The target is an 8-oxo-dGTP diphosphatase from Bacteroidota: MYIPILVTAAIIKKESKILIGKRAPNRHLAGYWEFPGGKMETGETPQECLKREIKEELGIIIKVNDFFMENEHQYDQKMIYLKAFECEYVSGEIVLKDHDQIEWVEVSEFVNFEFAAADIPFINALNGE

The starting minibinder has 67 residues: QPFGKPVSEMTPEERRERLLEQSAILVAAVRDEAEERGVDFPALFEEKVRRFPPDFAAAARRYLAAQ

The site includes the target's N-terminal strand around Ile3 and Leu6, the stretch from Lys39 to Gln47, and the strands carrying Glu70 and Tyr81. All complexes and binding outcomes here are computed, not measured.

Each design changes the running best, and its changes carry forward only if predicted binding improves. The starting binder has no reliable modelled pose, so its contacts are unknown.

## Design 1: I25Y

Q: Is I25Y, in the binder's first helix, worth making?

A: Probably not; binding is predicted to fall. The pose remains uncertain, so contacts offer no explanation.

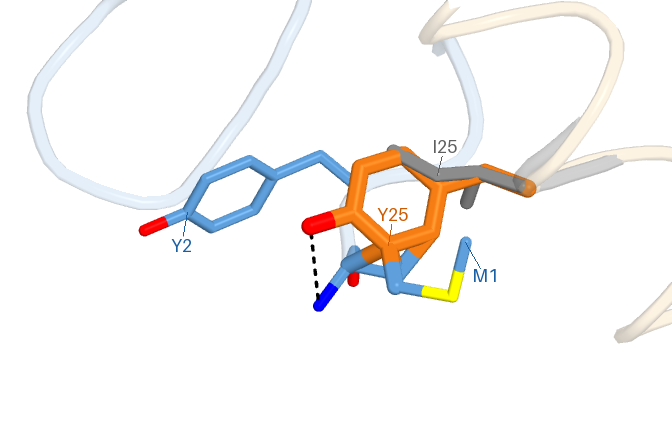
I25Y near target Met1 and Tyr2 (blue), with the old side chain gray, the new orange, and the old binder overlaid on the new pose. Here and below, any dashes link polar atoms that lie close in one sampled model; the text follows the consensus of the predictions, so the two can differ.

## Design 2: L19E

Q: Claim: L19E, in the same helix, makes a better binder. Agree or disagree?

A: Disagree; predicted binding is about equal, and the binder's placement stays unresolved.

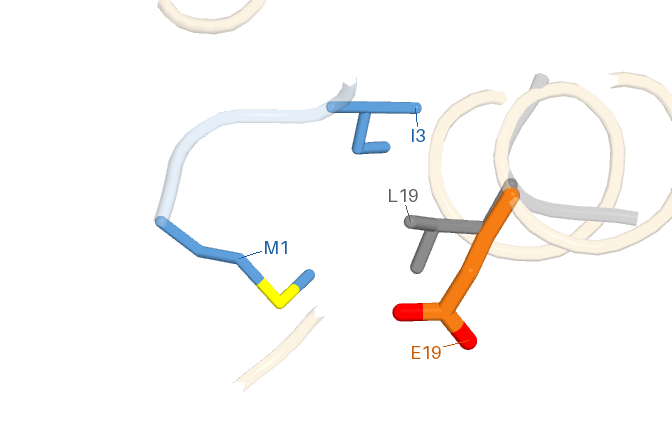
L19E beside target Met1 and Ile3.

## Design 3: P2H

Q: Is P2H, in the N-terminal loop, likely to make the binder stickier?

A: No, binding is expected to stay about the same, still without a dependable pose.

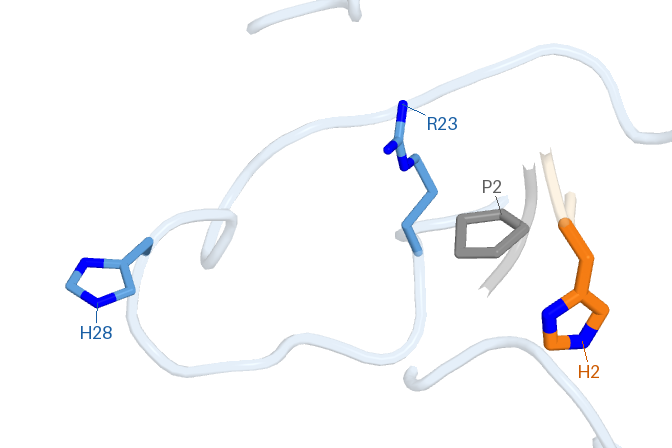
P2H near target Arg23 and His28.

## Design 4: F3L+R51K

Q: Up, down or flat: binding after F3L+R51K, in that loop and the second helix?

A: Flat, by prediction. These conservative swaps leave the docking uncertain.

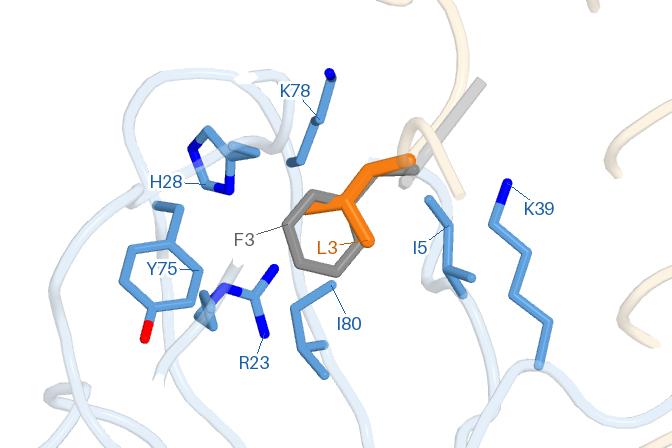
F3L with target residues including Ile5, His28 and Tyr75.

## Design 5: R18F

Q: Is R18F, in the first helix, worthwhile?

A: Not for binding; no change is expected. Phe18 does rest against target Ile3, but that is apparently not enough.

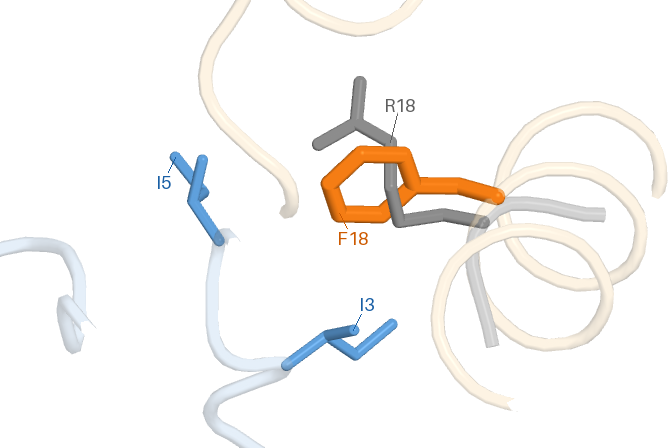
R18F beside target Ile3 and Ile5.

## Design 6: D32H

Q: Claim: D32H, farther along that helix, beats the running best. Agree?

A: Agree; it is predicted to bind better and becomes the running best. The binder now has a defined pose, with His32 against target Thr45 and hydrogen-bonded to Gln47. A ring that can both pack and hydrogen-bond may suit this polar patch better than a short acid.

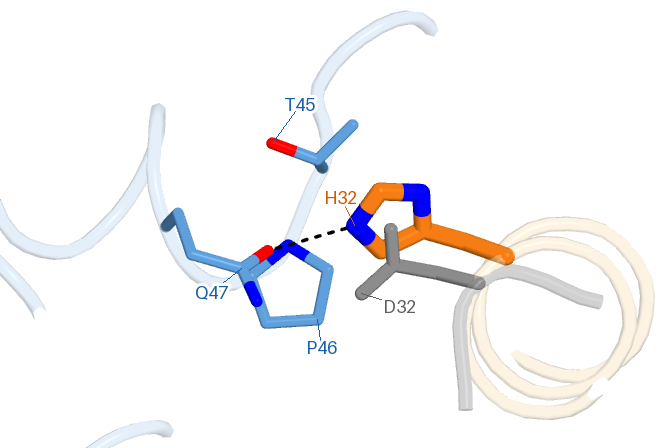
D32H with target Thr45, Pro46 and Gln47.

## Design 7: F3P+H32R

Q: Binder Phe3 nestles against target His28, Tyr75, Lys78 and Ile80, while binder His32 meets Thr45 and Gln47. Should F3P+H32R be stickier?

A: No, it is predicted to be far less sticky, and the pose becomes unreliable. Losing either ring could be responsible.

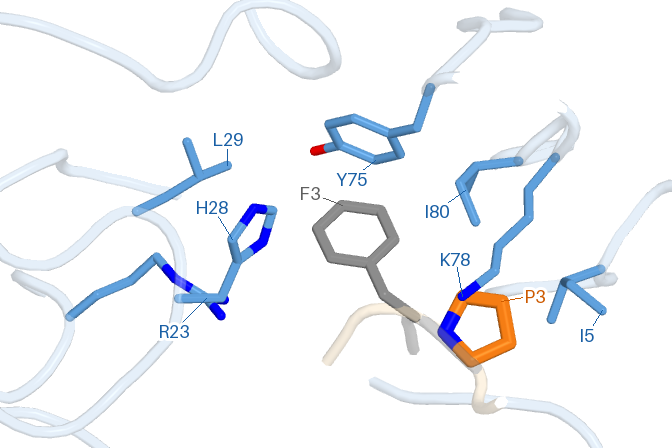
F3P among target residues including His28, Tyr75 and Ile80.

## Design 8: L19Q+A24G+K48L

Q: Binder Leu19 contacts target Ile3, Ala24 grazes target Thr42, and Lys48 forms a salt bridge with target Glu70, near the like-charged Lys83. Up, down or flat after L19Q+A24G+K48L?

A: Sharply down, in the prediction, with no trustworthy pose. The lost salt bridge, reduced hydrophobic contact and a helix-loosening glycine are all plausible causes.

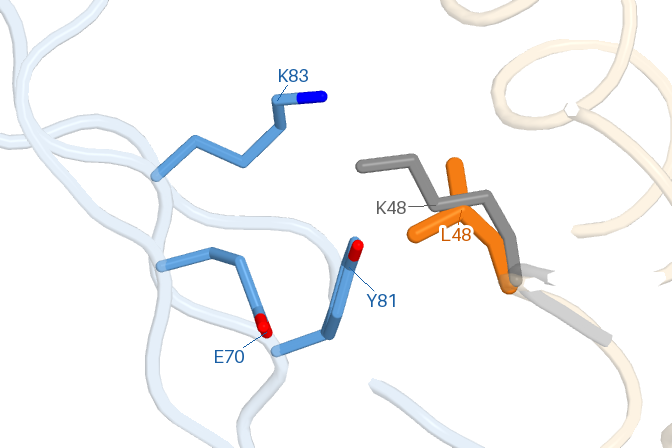
K48L near target Glu70, Tyr81 and Lys83.

## Design 9: L19I+Q22L+K48N

Q: Binder Gln22 touches target Pro4 and hydrogen-bonds to the Leu6 backbone; binder Leu19 and Lys48 meet target Ile3 and Glu70. Is L19I+Q22L+K48N worth it?

A: Probably not; a large loss is predicted, and the placement turns uncertain. Leucine's side chain cannot hydrogen-bond and asparagine cannot form a salt bridge, though no change is tested alone.

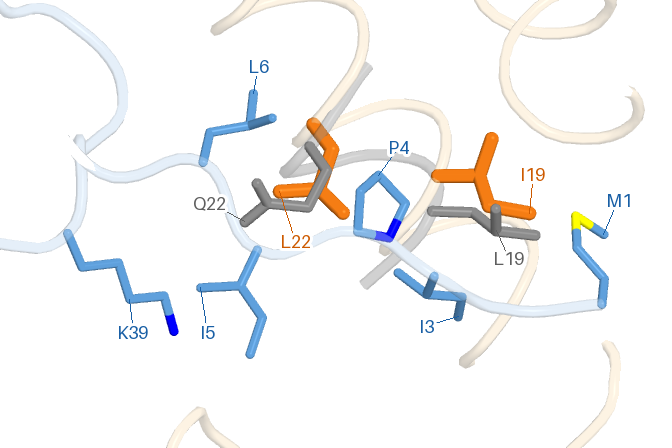
Q22L and L19I with target residues including Ile3, Pro4 and Leu6.

## Design 10: L19F

Q: Claim: L19F, enlarging the side chain on target Ile3, improves binding. Agree?

A: Disagree; modelled binding is worse. No clear pose emerges, perhaps because this arrangement cannot accommodate the ring.

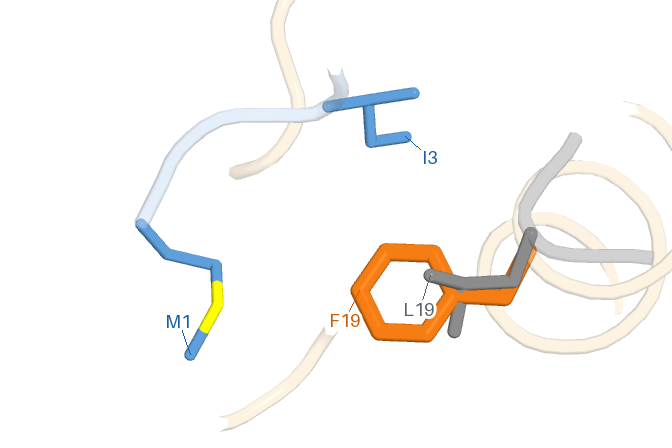
L19F near target Met1 and Ile3.

## Design 11: P2R+A28E+A29L

Q: Binder Pro2 brushes target Ile5 and Lys39, Ala28 has no lasting contact, and Ala29 skims target Met40 and Pro46. Is P2R+A28E+A29L likely to be stickier?

A: Yes, it is predicted to be stickier, and all three changes stay. Arg2 pairs with target Asp98, while Glu28 meets target Thr42 and hydrogen-bonds to the Gly43 backbone. Leu29 fits against target Met40, Pro46, Tyr81 and Lys83. The longer side chains probably bridge gaps, but their contributions cannot be separated.

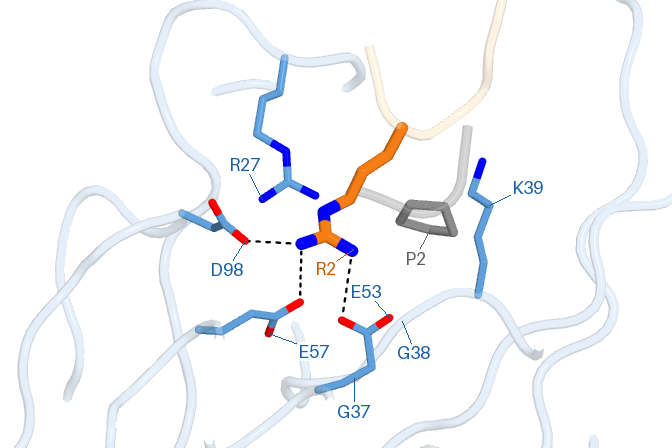
P2R near target residues including Glu53, Glu57 and Asp98, with the old binder overlaid on the new pose.

## Design 12: R51K

Q: Binder Arg51 forms salt bridges with target Glu70 and Glu72. Up, down or flat after R51K?

A: Up, by prediction, so it is kept. Lys51 retains both bridges and also lies against Glu72, suggesting a closer fit, although some first-helix packing is lost. The same change showed no benefit alongside F3L, before the binder had a defined pose.

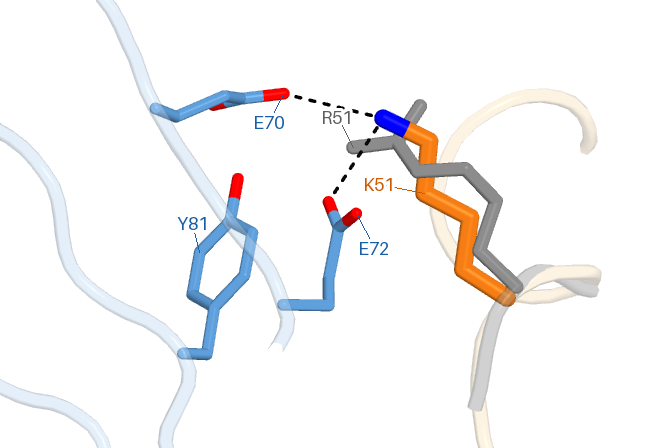
R51K with target Glu70, Glu72 and Tyr81.

## Design 13: L19F

Q: Binder Leu19 now only grazes target Ile3. Is L19F worth making here?

A: Probably, yes; a gain is predicted, and it carries forward. Phe19 reaches target Met1, and the binder's Gln1 backbone gains a hydrogen bond to target Glu53. Since this change hurt in Design 10, the intervening changes presumably position the ring more favorably.

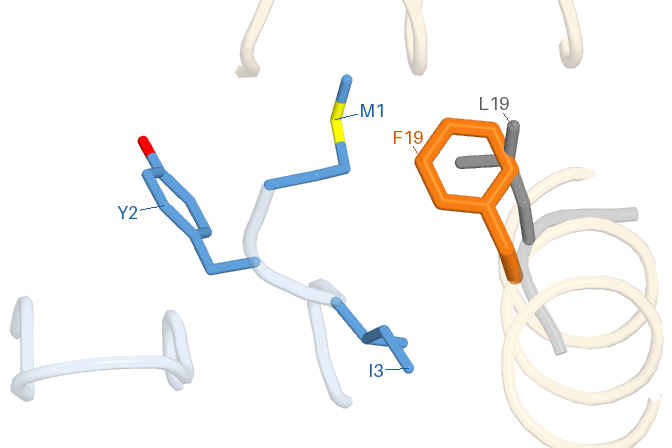
L19F beside target Met1, Tyr2 and Ile3.

## Design 14: R16A

Q: Binder Arg16, in the first helix, makes no persistent target contact. Claim: R16A binds better. Agree?

A: Disagree; it is predicted to bind far worse. Ala16 has no partner either, so direct contacts don't explain this. Binder Gln1 loses backbone hydrogen bonds to target Lys39 and Glu53, hinting at an indirect effect.

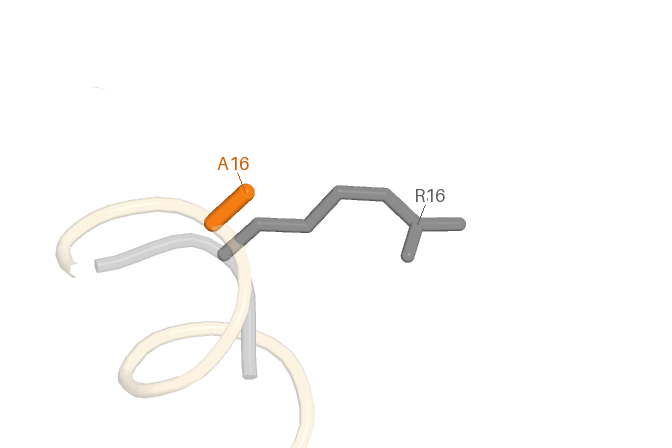
R16A, with no target residue close enough to draw.

## Design 15: K51N

Q: Binder Lys51 bridges target Glu70 and Glu72. Will K51N make it stickier?

A: No, much weaker binding is expected. Asn51 only brushes target Glu72 and Met79, and both salt bridges vanish. This acidic pair seems to need the reach and positive charge that lysine and arginine share.

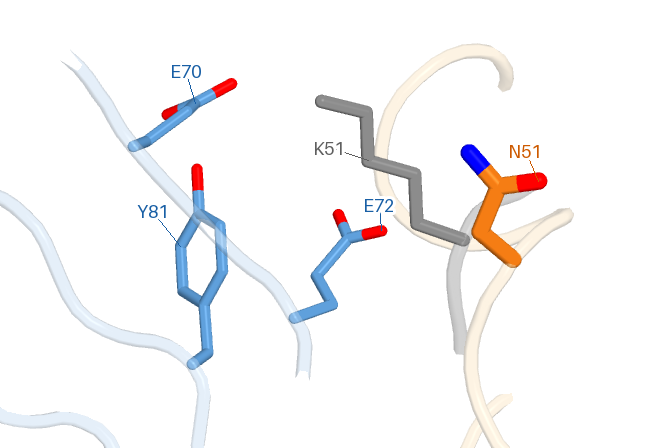
K51N near target Glu70, Glu72 and Tyr81.

## Design 16: V7L+I25V

Q: Binder Val7, in the N-terminal loop, skims target Ile3 and Gln77; Ile25 sits on target Leu6, Met40, Glu41 and Thr42. Up, down or flat after V7L+I25V?

A: Up, as computed, and both are kept. Leu7 packs against target Ile3, and Val25 keeps the same neighbors. Binder Glu21 gains a salt bridge to target Lys39, and Gln22 a hydrogen bond to the target's Met40 backbone. The smaller valine may let the helix settle closer, but either change could drive the gain.

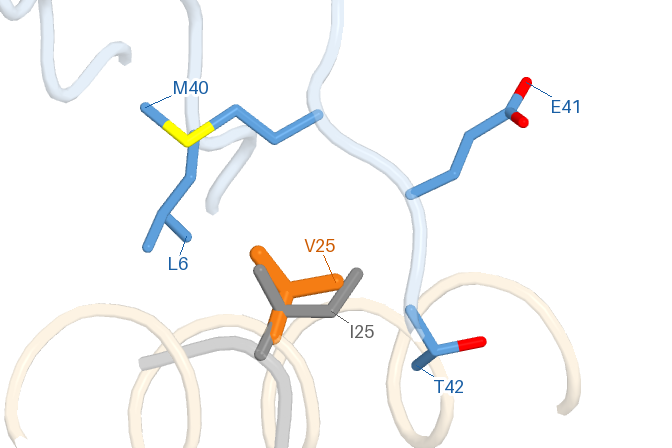
I25V with target Leu6, Met40, Glu41 and Thr42.

## Design 17: F56W

Q: Binder Phe56, in the third helix, rests on target Pro4 and Leu6. Is F56W worth it?

A: Probably not; predicted binding falls steeply. Trp56 spreads over target Tyr2, Ile3, Pro4, Lys78 and Met79 but leaves Leu6, and binder Arg15, Phe19 and Gln22 lose contacts. The bulkier ring probably shifts the surrounding interface.

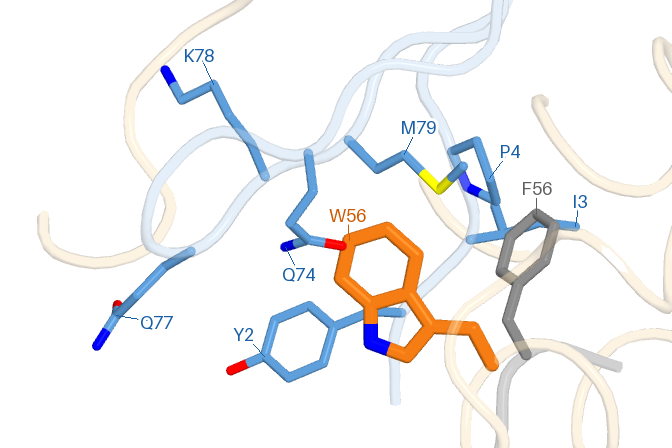
F56W near target residues including Tyr2, Pro4 and Met79, with the old binder overlaid on the new pose.

## Design 18: R15Q+E28D

Q: In the first helix, Arg15 leans on target Ile3, and Glu28 engages target Thr42 and Gly43. Claim: R15Q+E28D improves binding. Agree?

A: Disagree; the prediction is far worse. Gln15 merely grazes target Met1, while Asp28 keeps the hydrogen bond to Gly43 but loses Thr42. Shorter reach at either position may be the cause.

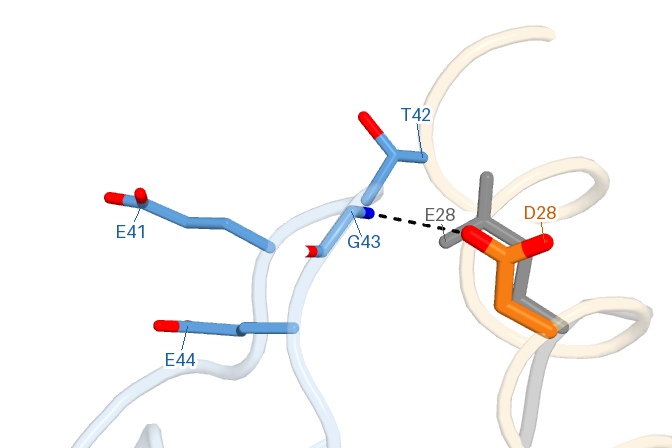
E28D beside target Glu41, Thr42, Gly43 and Glu44.

## Design 19: L20Q

Q: Binder Leu20, in the first helix, has no regular target partner. Is L20Q likely to be stickier?

A: No, it is predicted to be far less sticky. Gln20 also lacks a partner, but the salt bridge from binder Glu21 to target Lys39 disappears. Leucine may support the binder's own fold, though these contacts cannot establish that.

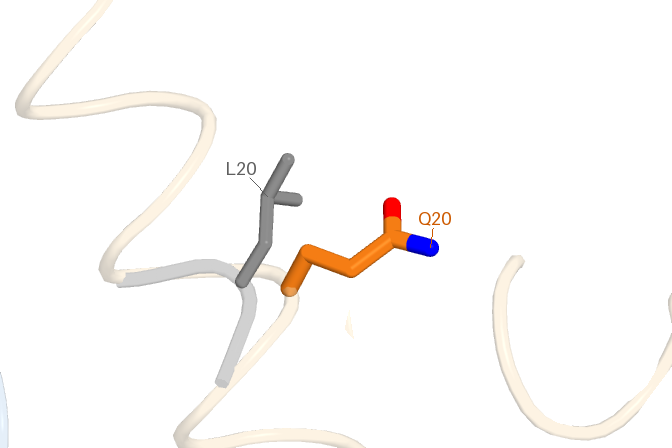
L20Q, with no target residue near enough to show.

## What this target wants

The overall best is Design 16, carrying P2R+V7L+L19F+I25V+A28E+A29L+D32H+R51K: QRFGKPLSEMTPEERRERFLEQSAVLVELVRHEAEERGVDFPALFEEKVRKFPPDFAAAARRYLAAQ

It is predicted to bind far better than the start, through a confidently modelled interface.

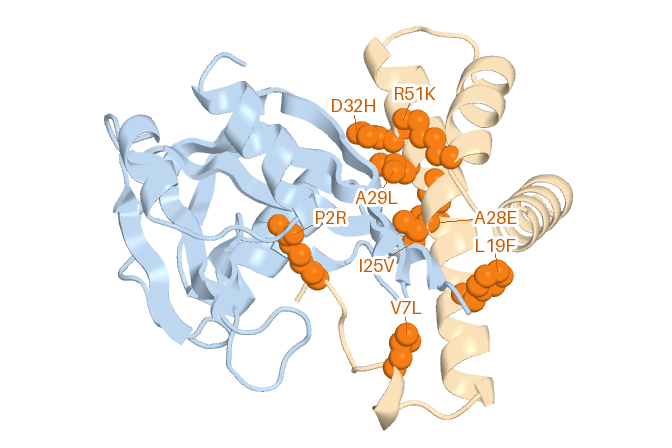
The final complex, with the target pale blue, the binder pale orange, and side chains that differ from the start as orange spheres.

The predictions favor a hydrophobic center: binder Val25 and Leu29 around target Met40, binder Phe19, Phe52 and Phe56 around target Pro4, and binder Leu7 on target Ile3. Hydrogen bonds flank it, from binder Gln22 and Glu28 to the target backbone and from His32 to target Gln47.

They also favor complementary charges: lysines at binder positions 48 and 51 facing target Glu70 and Glu72, and Glu21 facing target Lys39. In the binder's N-terminal loop, Arg2 ends up paired with target Glu34 and Asp119, while aromatic Phe3 sits against target Ile5, His28 and Ile80.

The predictions argue against tryptophan at binder position 56, a short neutral residue at 51, and assuming that residues without target contacts, such as Arg16 and Leu20, are free to change.